Fitting a minibinder to a charged and aromatic site on an AAA family ATPase

How can a small protein grip a surface where charges of both signs lie beside aromatic rings? Rings favor close cover, but a charge cut off from water needs a partner. This is the problem posed by our target, an AAA family ATPase from Pseudomonadota, and the binder has 80 residues in four helices with which to solve it. All structures and binding effects described here are computed predictions, not measurements.

Target sequence: MHILITGAAGSGTSTLARAVAGATHARVLETDDFFWRPTEPPYQQKCDAGERAQALSSALHASGDTVVAGALMGWGHDLEHAFDLVVFLYLPTDLRLTRLKAREEQRFGKVDPEFLNWAAQYDAGTAEGRSLAGHRQWLGQRTCPVLRLEHDESVDDRLQQVLLARHAIVRVG

Starting binder: SLNEMVAKGLKRIIEVLEIAQDYDEASALFQFYKDKFKAEGVDEKILSLFIEAVEDFEQGGEKGANFVIKQLKKILKKVS

The predicted pose of the binder on its target:
């Protein structure tokens, strides 16, 4: 079984993926590790799109149960459809705005009103970019079950929801 | 000027990435300046380089922050 855990930056995809993998004895794969060539020192060279998609696909074929954490939007049709369950993590808009306002004030001594207004419209924006509408459009293109975890929840609560969804797939299997 | 606007945005993102290491705020600022630079009619070569940095950050993750900082600093030199 292959599970993808994806979401907005800072949504905790890697943390949840490790919790799910621990509970299910699955291998964890992180997409950002496939974006970079394994150089010394690391993170100096990008893999091109075909190279990284092939590397991740090969790792999925060589592995039993896997949990993949990270962004896969735009990596290619076959890879984006290789999962039995997709888990989407997103933070509610009002909480995101509160955090952005506080960080801007702390860092720059003021809040840029144009930025904050843009941030307030982000989740209601176009399908382009990293808007909630854009993520929902991509999620709607999935042919497997999608679990949406769009609340401020603990890792343990999120883990239990993932395990319940996974169990439902195994029973229908 | 458009170059001054771009330089201001790049410096703001670099500070958040390099000093604060706040990848959520950086992600939000990347998307904001992508929309803003496009709407203001920033030079296509500059906009293309910036969009590449946005995508590299979003896909390459926080582990690639130094790589992306170098991309932004190169753009900053071009508009300064």
């Amino acid at each position: 079984m292959h599970i993808l855990i994806t979401g907005a930056a800072g949504s905790g995809t890697s943390t949840l993926a490790r919790a799910v993998a621990g509970a299910t004895h699955a291998r964890v794969l992180e997409t950002d590790d496939f974006f970079w060539r394994p150089t010394e020192p690391p993170y100096q060279q990008k893999c091109d799109a075909g190279e990284r998609a092939q590397a991740l696909s090969s790792a999925l074929h060589a592995s039993g149960d896997t949990v993949v954490a990270g962004a896969l939007m735009g990596w290619g049709h076959d890879l984006e459809h290789a999962f039995d369950l997709v888990v989407f993590l997103y933070l509610p808009t009002d909480l995101r705005l509160t955090r952005l306002k506080a960080r801007e004030e702390q860092r720059f001594g003021k809040v840029d009103p144009e930025f904050l207004n843009w941030a307030a419209q982000y989740d209601a924006g176009t399908a382009e970019g990293r808007s909630l509408a854009g993520h929902r459009q991509w999620l709607g293109q999935r042919t497997c079950p999608v679990l949406r975890l769009e609340h401020d929840e603990s890792v343990d609560d999120r883990l239990q929801q993932v395990l319940l969804a996974r169990h439902a797939i195994v029973r229908v299997g | 000027s458009l170059n001054e606007m771009v330089a201001k945005g790049l410096k703001r993102i670099i500070e958040v990435l390099e000093i604060a290491q706040d990848y959520d705020e950086a992600s939000a600022l990347f998307q904001f300046y992508k929309d803003k630079f496009k709407a203001e009619g920033v030079d296509e070569k500059i906009l293309s380089l910036f969009i590449e940095a946005v995508e590299d950050f979003e896909q390459g993750g926080e582990k690639g922050a130094n790589f992306v900082i170098k991309q932004l600093k190169k753009i900053l030199k071009k508009v300064s």

Each mutant is made from, and compared with, the incumbent, meaning the best design so far. Substitutions are always in the binder.

What happens with E to K at position 25, D to T at position 35 and E to Q at position 58? E25 pairs with target R107 but sits near the like charge of target E104. D35 hydrogen-bonds to target W118, and E58 pairs with target R130.

Result: Predicted affinity decreases, and the starting design stays. K25 pairs with target E104, but binder R12 loses that partner, and T35 and Q58 make no lasting contact. One new salt bridge probably cannot repay several lost interactions.

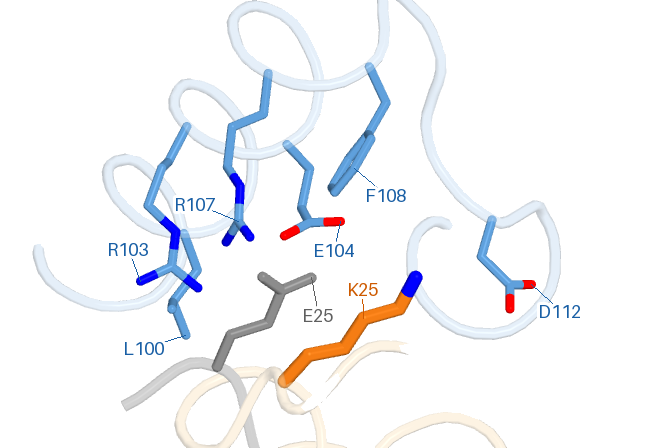
E to K at position 25 near target R103, E104 and R107, with the old side chain gray, the new one orange and target residues blue. Dashes in these pictures mark polar contacts in a single prediction; the text goes by what most predictions agree on, which may be fewer bonds.

Now what about A to D at position 28, Q to H at position 31 and N to P at position 66? On helix 2, A28 rests against target L100 and F115, and Q31 against target W118, Y122 and R130. N66 has no regular partner.

Result: The modelled interface improves, and all three substitutions enter the incumbent. D28 keeps target F115 and forms a salt bridge with target R103, H31 lies against target W118, and P66 stays clear. An acid may suit this arginine-rich patch, but no substitution can be credited individually.

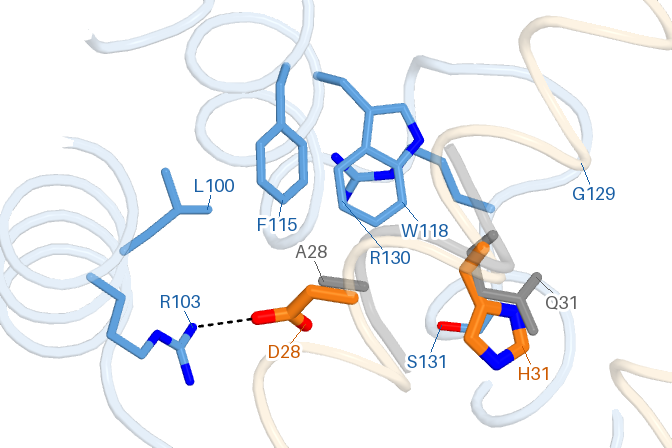
A to D at position 28 and Q to H at position 31, near target R103, F115 and W118.

How does G to R at position 60 fare? This helix 3 glycine makes a backbone hydrogen bond to target W36.

Result: The mutant is a far poorer predicted binder, with no reliable placement on the target. Glycine lets a backbone approach closely, and there is probably no room for arginine.

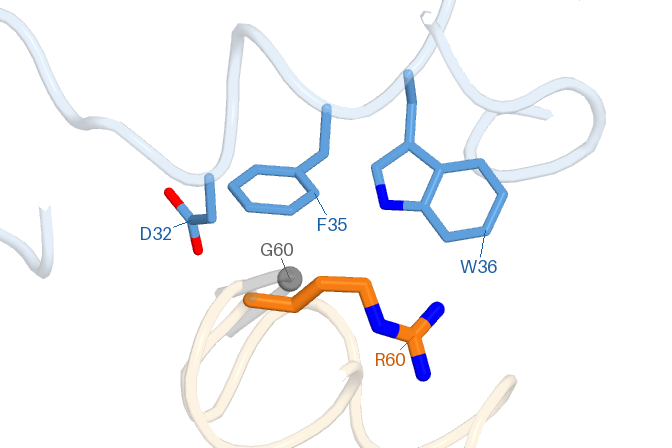
G to R at position 60, beside target D32, F35 and W36.

What follows from E to A at position 15, D to A at position 28 and Q to N at position 59? E15 grazes target R107 and F108, while D28 contacts target R103 and F115. Q59 lies against target F35 and hydrogen-bonds to target R52 and W75.

Result: The calculation disfavors this set. A15 has no partner, A28 trades the salt bridge for contact with target L100, and N59 keeps only target F35. Asparagine may be too short for glutamine's hydrogen bonds, though any of these losses could matter.

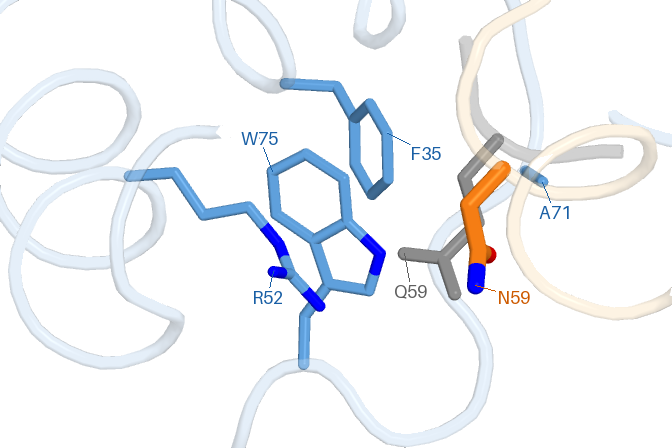
Q to N at position 59, with target F35, R52 and W75.

Does K to R at position 36 make a difference? K36 lies along target E114 and forms a salt bridge with it.

Result: The score is essentially level, so lysine stays. R36 keeps the salt bridge, suggesting that either positive group serves.

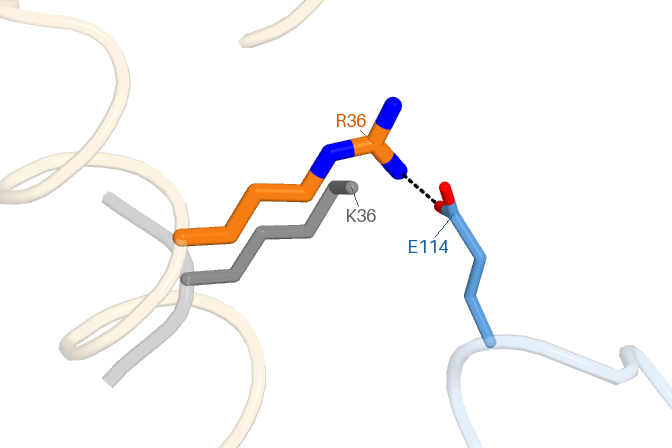
K to R at position 36, beside target E114.

How about E to G at position 52, K to M at position 63 and F to L at position 67? E52 pairs with target K46. On helix 4, K63 touches target Y43, and F67 sits against target W36, Q44 and K46.

Result: The modelled interface deteriorates sharply, and no trustworthy complex emerges. Losing a salt bridge and an aromatic ring together could undo this side of the site, and glycine may also loosen helix 3.

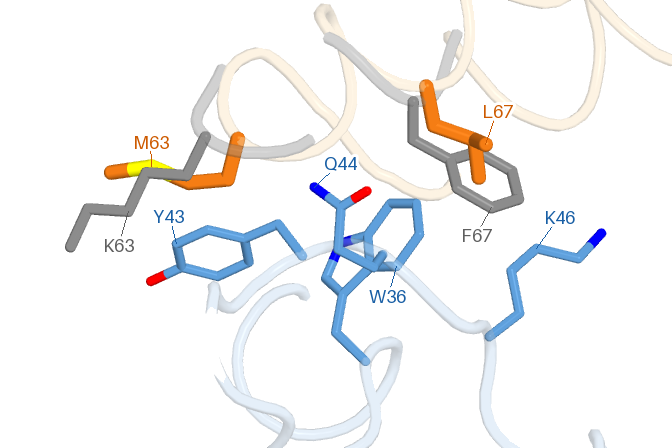
K to M at position 63 and F to L at position 67, near target W36, Y43, Q44 and K46.

What does E to Y at position 25 do? The glutamate contacts target R103 and pairs with target R107, with target E104 close by.

Result: Predicted affinity increases, and Y25 joins the incumbent. Its ring meets target R103, E104, F108 and F115, and it hydrogen-bonds to E104. Binder E15 takes over the salt bridge to target R107. Tyrosine likely succeeds by covering nonpolar surface while replacing charge repulsion with a hydrogen bond.

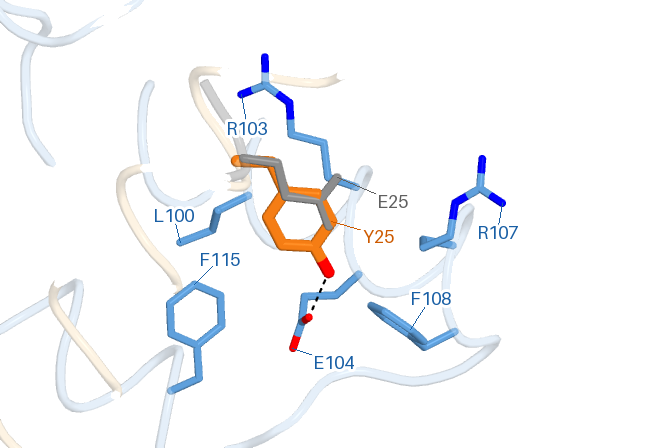
E to Y at position 25, among target R103, E104, F108 and F115.

What of D to S at position 28? In the current model, D28 touches target L100 and F115 and pairs with target R130.

Result: Predicted affinity holds steady, and aspartate is retained. S28 keeps both nonpolar contacts without the salt bridge, so the charge appears dispensable in this incumbent.

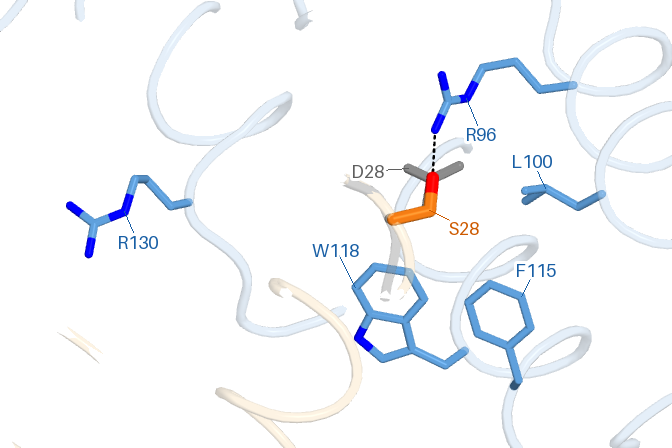
D to S at position 28, near target L100, F115 and R130.

Where does F to Y at position 67 lead? The phenylalanine rests on target W36, Q44 and K46.

Result: The calculation has no real preference, so F67 remains. Y67 meets the same residues, and its hydroxyl seems to add nothing.

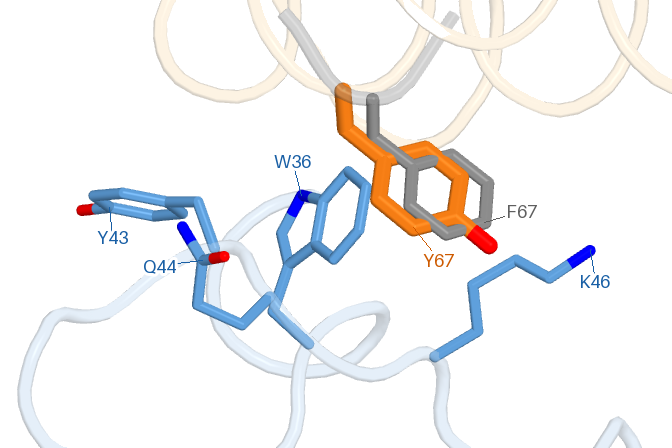
F to Y at position 67, with target W36, Q44 and K46.

And K to R at position 63, where the lysine touches target Y43?

Result: The two are comparable predicted binders, and the incumbent stands. R63 adds salt bridges to target D32 and D33 and a hydrogen bond to target Y43. Elsewhere, binder D24 loses its hydrogen bond to the backbone of target G10, and binder Y25 loses target F108. Gains and losses may cancel.

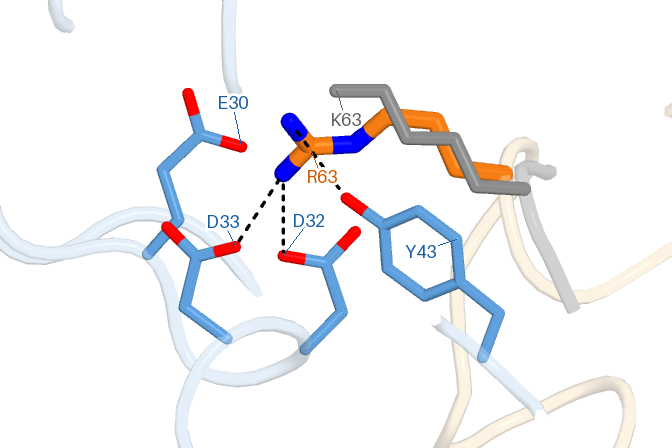
K to R at position 63, near target D32, D33 and Y43.

What comes of D to Y at position 22, E to F at position 58 and F to W at position 67? Loop residue D22 pairs with target R103, E58 now only brushes target A9, and F67 contacts target W36, Q44 and K46.

Result: This mutant is far inferior by the score and cannot be positioned with confidence. The missing acid or crowding by bulkier rings could be responsible.

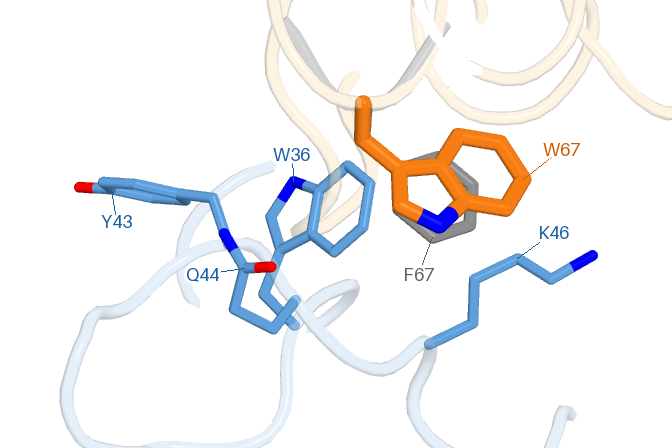
F to W at position 67, overlaid on the earlier design's pose near target W36, Q44 and K46.

How do Y to F at position 25, F to Y at position 32 and K to R at position 63 combine? Y25 hydrogen-bonds to target E104, F32 nestles against target E114, F115 and W118, and K63 touches target Y43.

Result: Predicted affinity decreases greatly. F25 keeps the ring contacts but lacks the hydrogen bond, Y32 has the same neighbors as before, and R63 again reaches target D32 and D33. Since R63 alone was neutral, suspicion falls on the hydroxyl removed at 25 or the one added at 32. The contacts do not fully explain so large a drop.

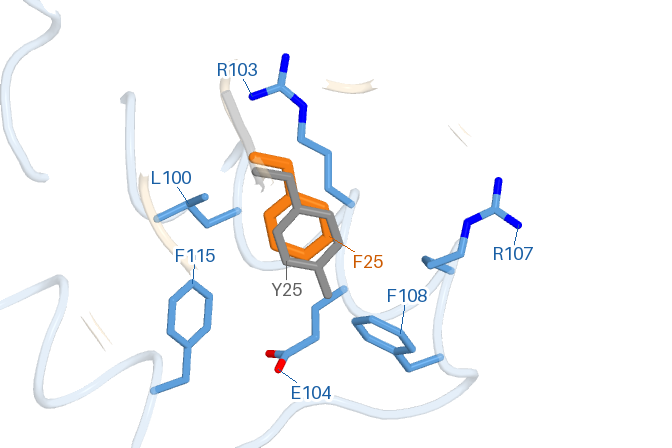
Y to F at position 25, with target R103, E104, F108 and F115.

What about R to K at position 12, A to L at position 20 and K to P at position 34? On helix 1, R12 bridges target E104 and D112 and lies against target F108, while A20 skims target R107. K34 has no consistent contact.

Result: The calculation strongly disfavors the mutant and finds no dependable binding arrangement. Proline may disrupt helix 2, lysine may not span both acids, or leucine may crowd its surroundings.

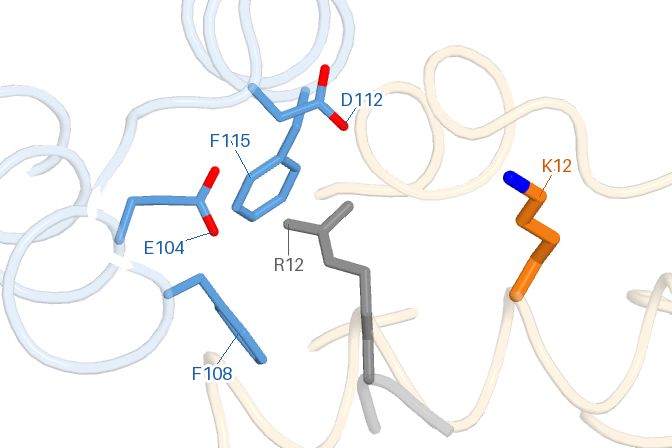
R to K at position 12, overlaid on the earlier design's pose near target E104, F108 and D112.

What is the effect of D to Q at position 28, F to L at position 30 and H to D at position 31? D28 contacts target L100, F115 and R130, H31 touches target W118 and R130, and F30 does not engage the target.

Result: The modelled interface is about as good, and none is adopted. Q28 keeps target L100 and F115, D31 keeps target W118, and L30 stays clear. Their contacts with target R130 appear expendable.

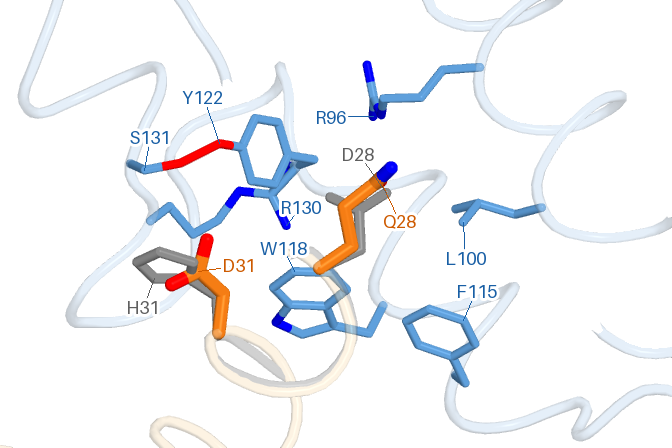
D to Q at position 28 and H to D at position 31, near target F115, W118 and R130.

Suppose we combine A to L at position 20, F to V at position 32 and E to N at position 58? A20 and E58 lightly touch target R107 and A9, respectively, while F32 covers target E114, F115 and W118.

Result: The mutant is a much poorer predicted binder, with its placement uncertain. Valine probably leaves the aromatic patch underfilled, but L20 has appeared in another steep decline and may share the blame.

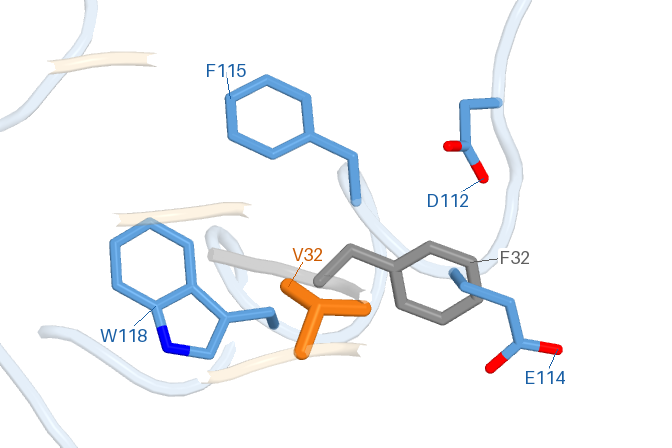
F to V at position 32, beside target E114, F115 and W118.

Does K to L at position 38 register? This helix 2 lysine has no stable target partner.

Result: The score hardly moves, and K38 stays. Leucine finds no partner either, which probably explains the indifference.

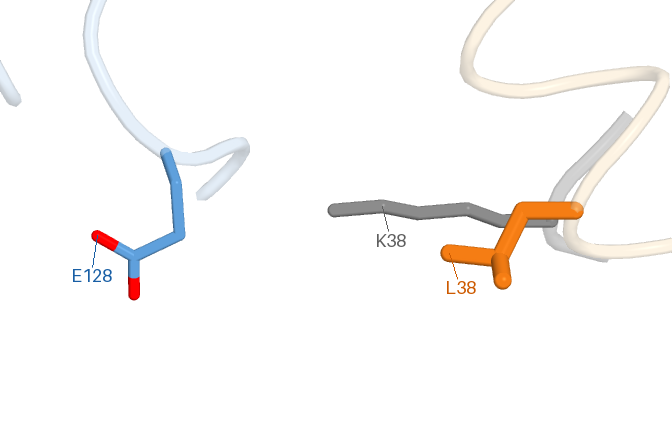
K to L at position 38, shown with target E128.

What happens with D to E at position 28? The aspartate pairs with target R130 and touches target L100 and F115.

Result: Predicted affinity is little changed, so D28 is kept. E28 preserves those contacts and adds a salt bridge to target R96, while binder D24 loses its bond to target G10. As with serine and glutamine, charge here seems to matter little.

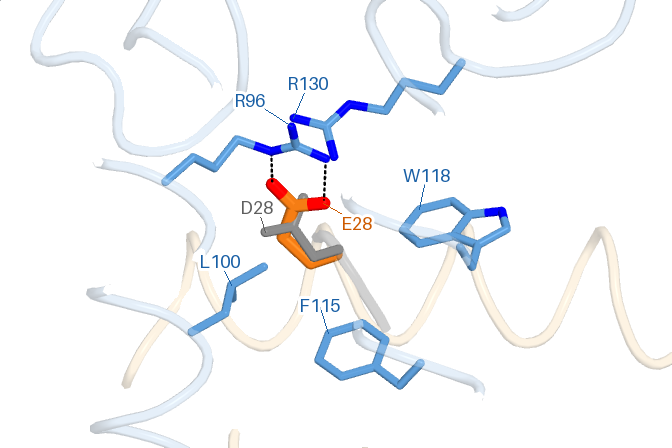
D to E at position 28, near target R96, L100, F115 and R130.

How does Q to E at position 59 compare? Q59 rests against target F35 and hydrogen-bonds to target R52 and W75.

Result: Neither is clearly favored by the calculation, and glutamine remains. E59 keeps target F35 and forms a salt bridge with target R52, which may offset the lost bond to target W75.

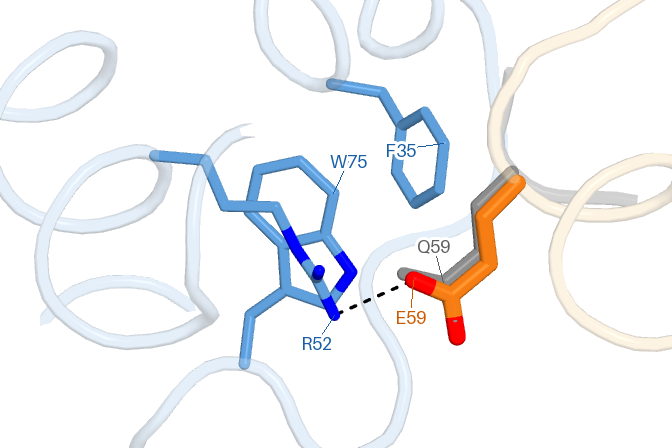
Q to E at position 59, with target F35, R52 and W75.

The best design overall therefore carries Y25, D28, H31 and P66. It is a far better predicted binder than the start, and its interface is modelled with confidence.

Final binder: SLNEMVAKGLKRIIEVLEIAQDYDYASDLFHFYKDKFKAEGVDEKILSLFIEAVEDFEQGGEKGAPFVIKQLKKILKKVS

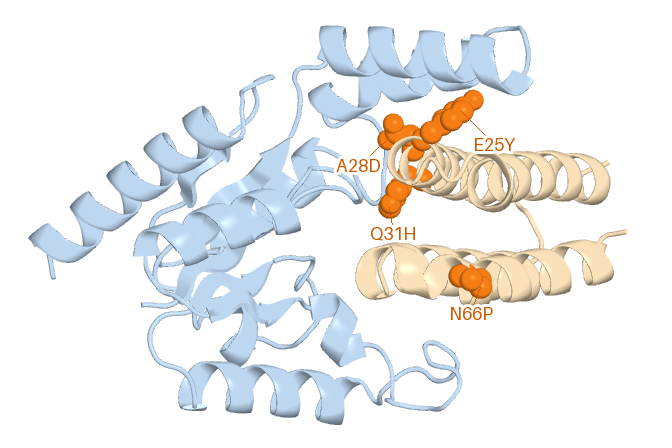
The whole final complex, with the target pale blue, the binder pale orange and the side chains that differ from the start as orange spheres.

So what does this target want? The predictions favor aromatic cover bordered by matching polar groups. The clearest preference is tyrosine at binder position 25, with its ring against target F108 and F115 and its hydroxyl available to target E104. Glycine at 60 is favored for a close approach to target W36. The models also support phenylalanine at 32 against target F115 and W118, though it was never changed alone, and phenylalanine or tyrosine at 67.

Around these, the modelled interface uses arginine at binder position 12 for target E104 and D112, acids at 15, 22 and 24 for target R107 and R103, and acids at 52 and 56 for target K46. Lysine or arginine serves at 36 and 63, and glutamine or glutamate at 59. Position 28 accepts several polar side chains, with no predicted reward for an extra salt bridge.

The predictions argue most directly against arginine, and probably other bulky residues, at 60. On the weaker evidence of combined substitutions, they also discourage shrinking the rings at 32 and 67, removing the hydroxyl at 25, stripping paired charges, and placing leucine at 20 or proline within helix 2.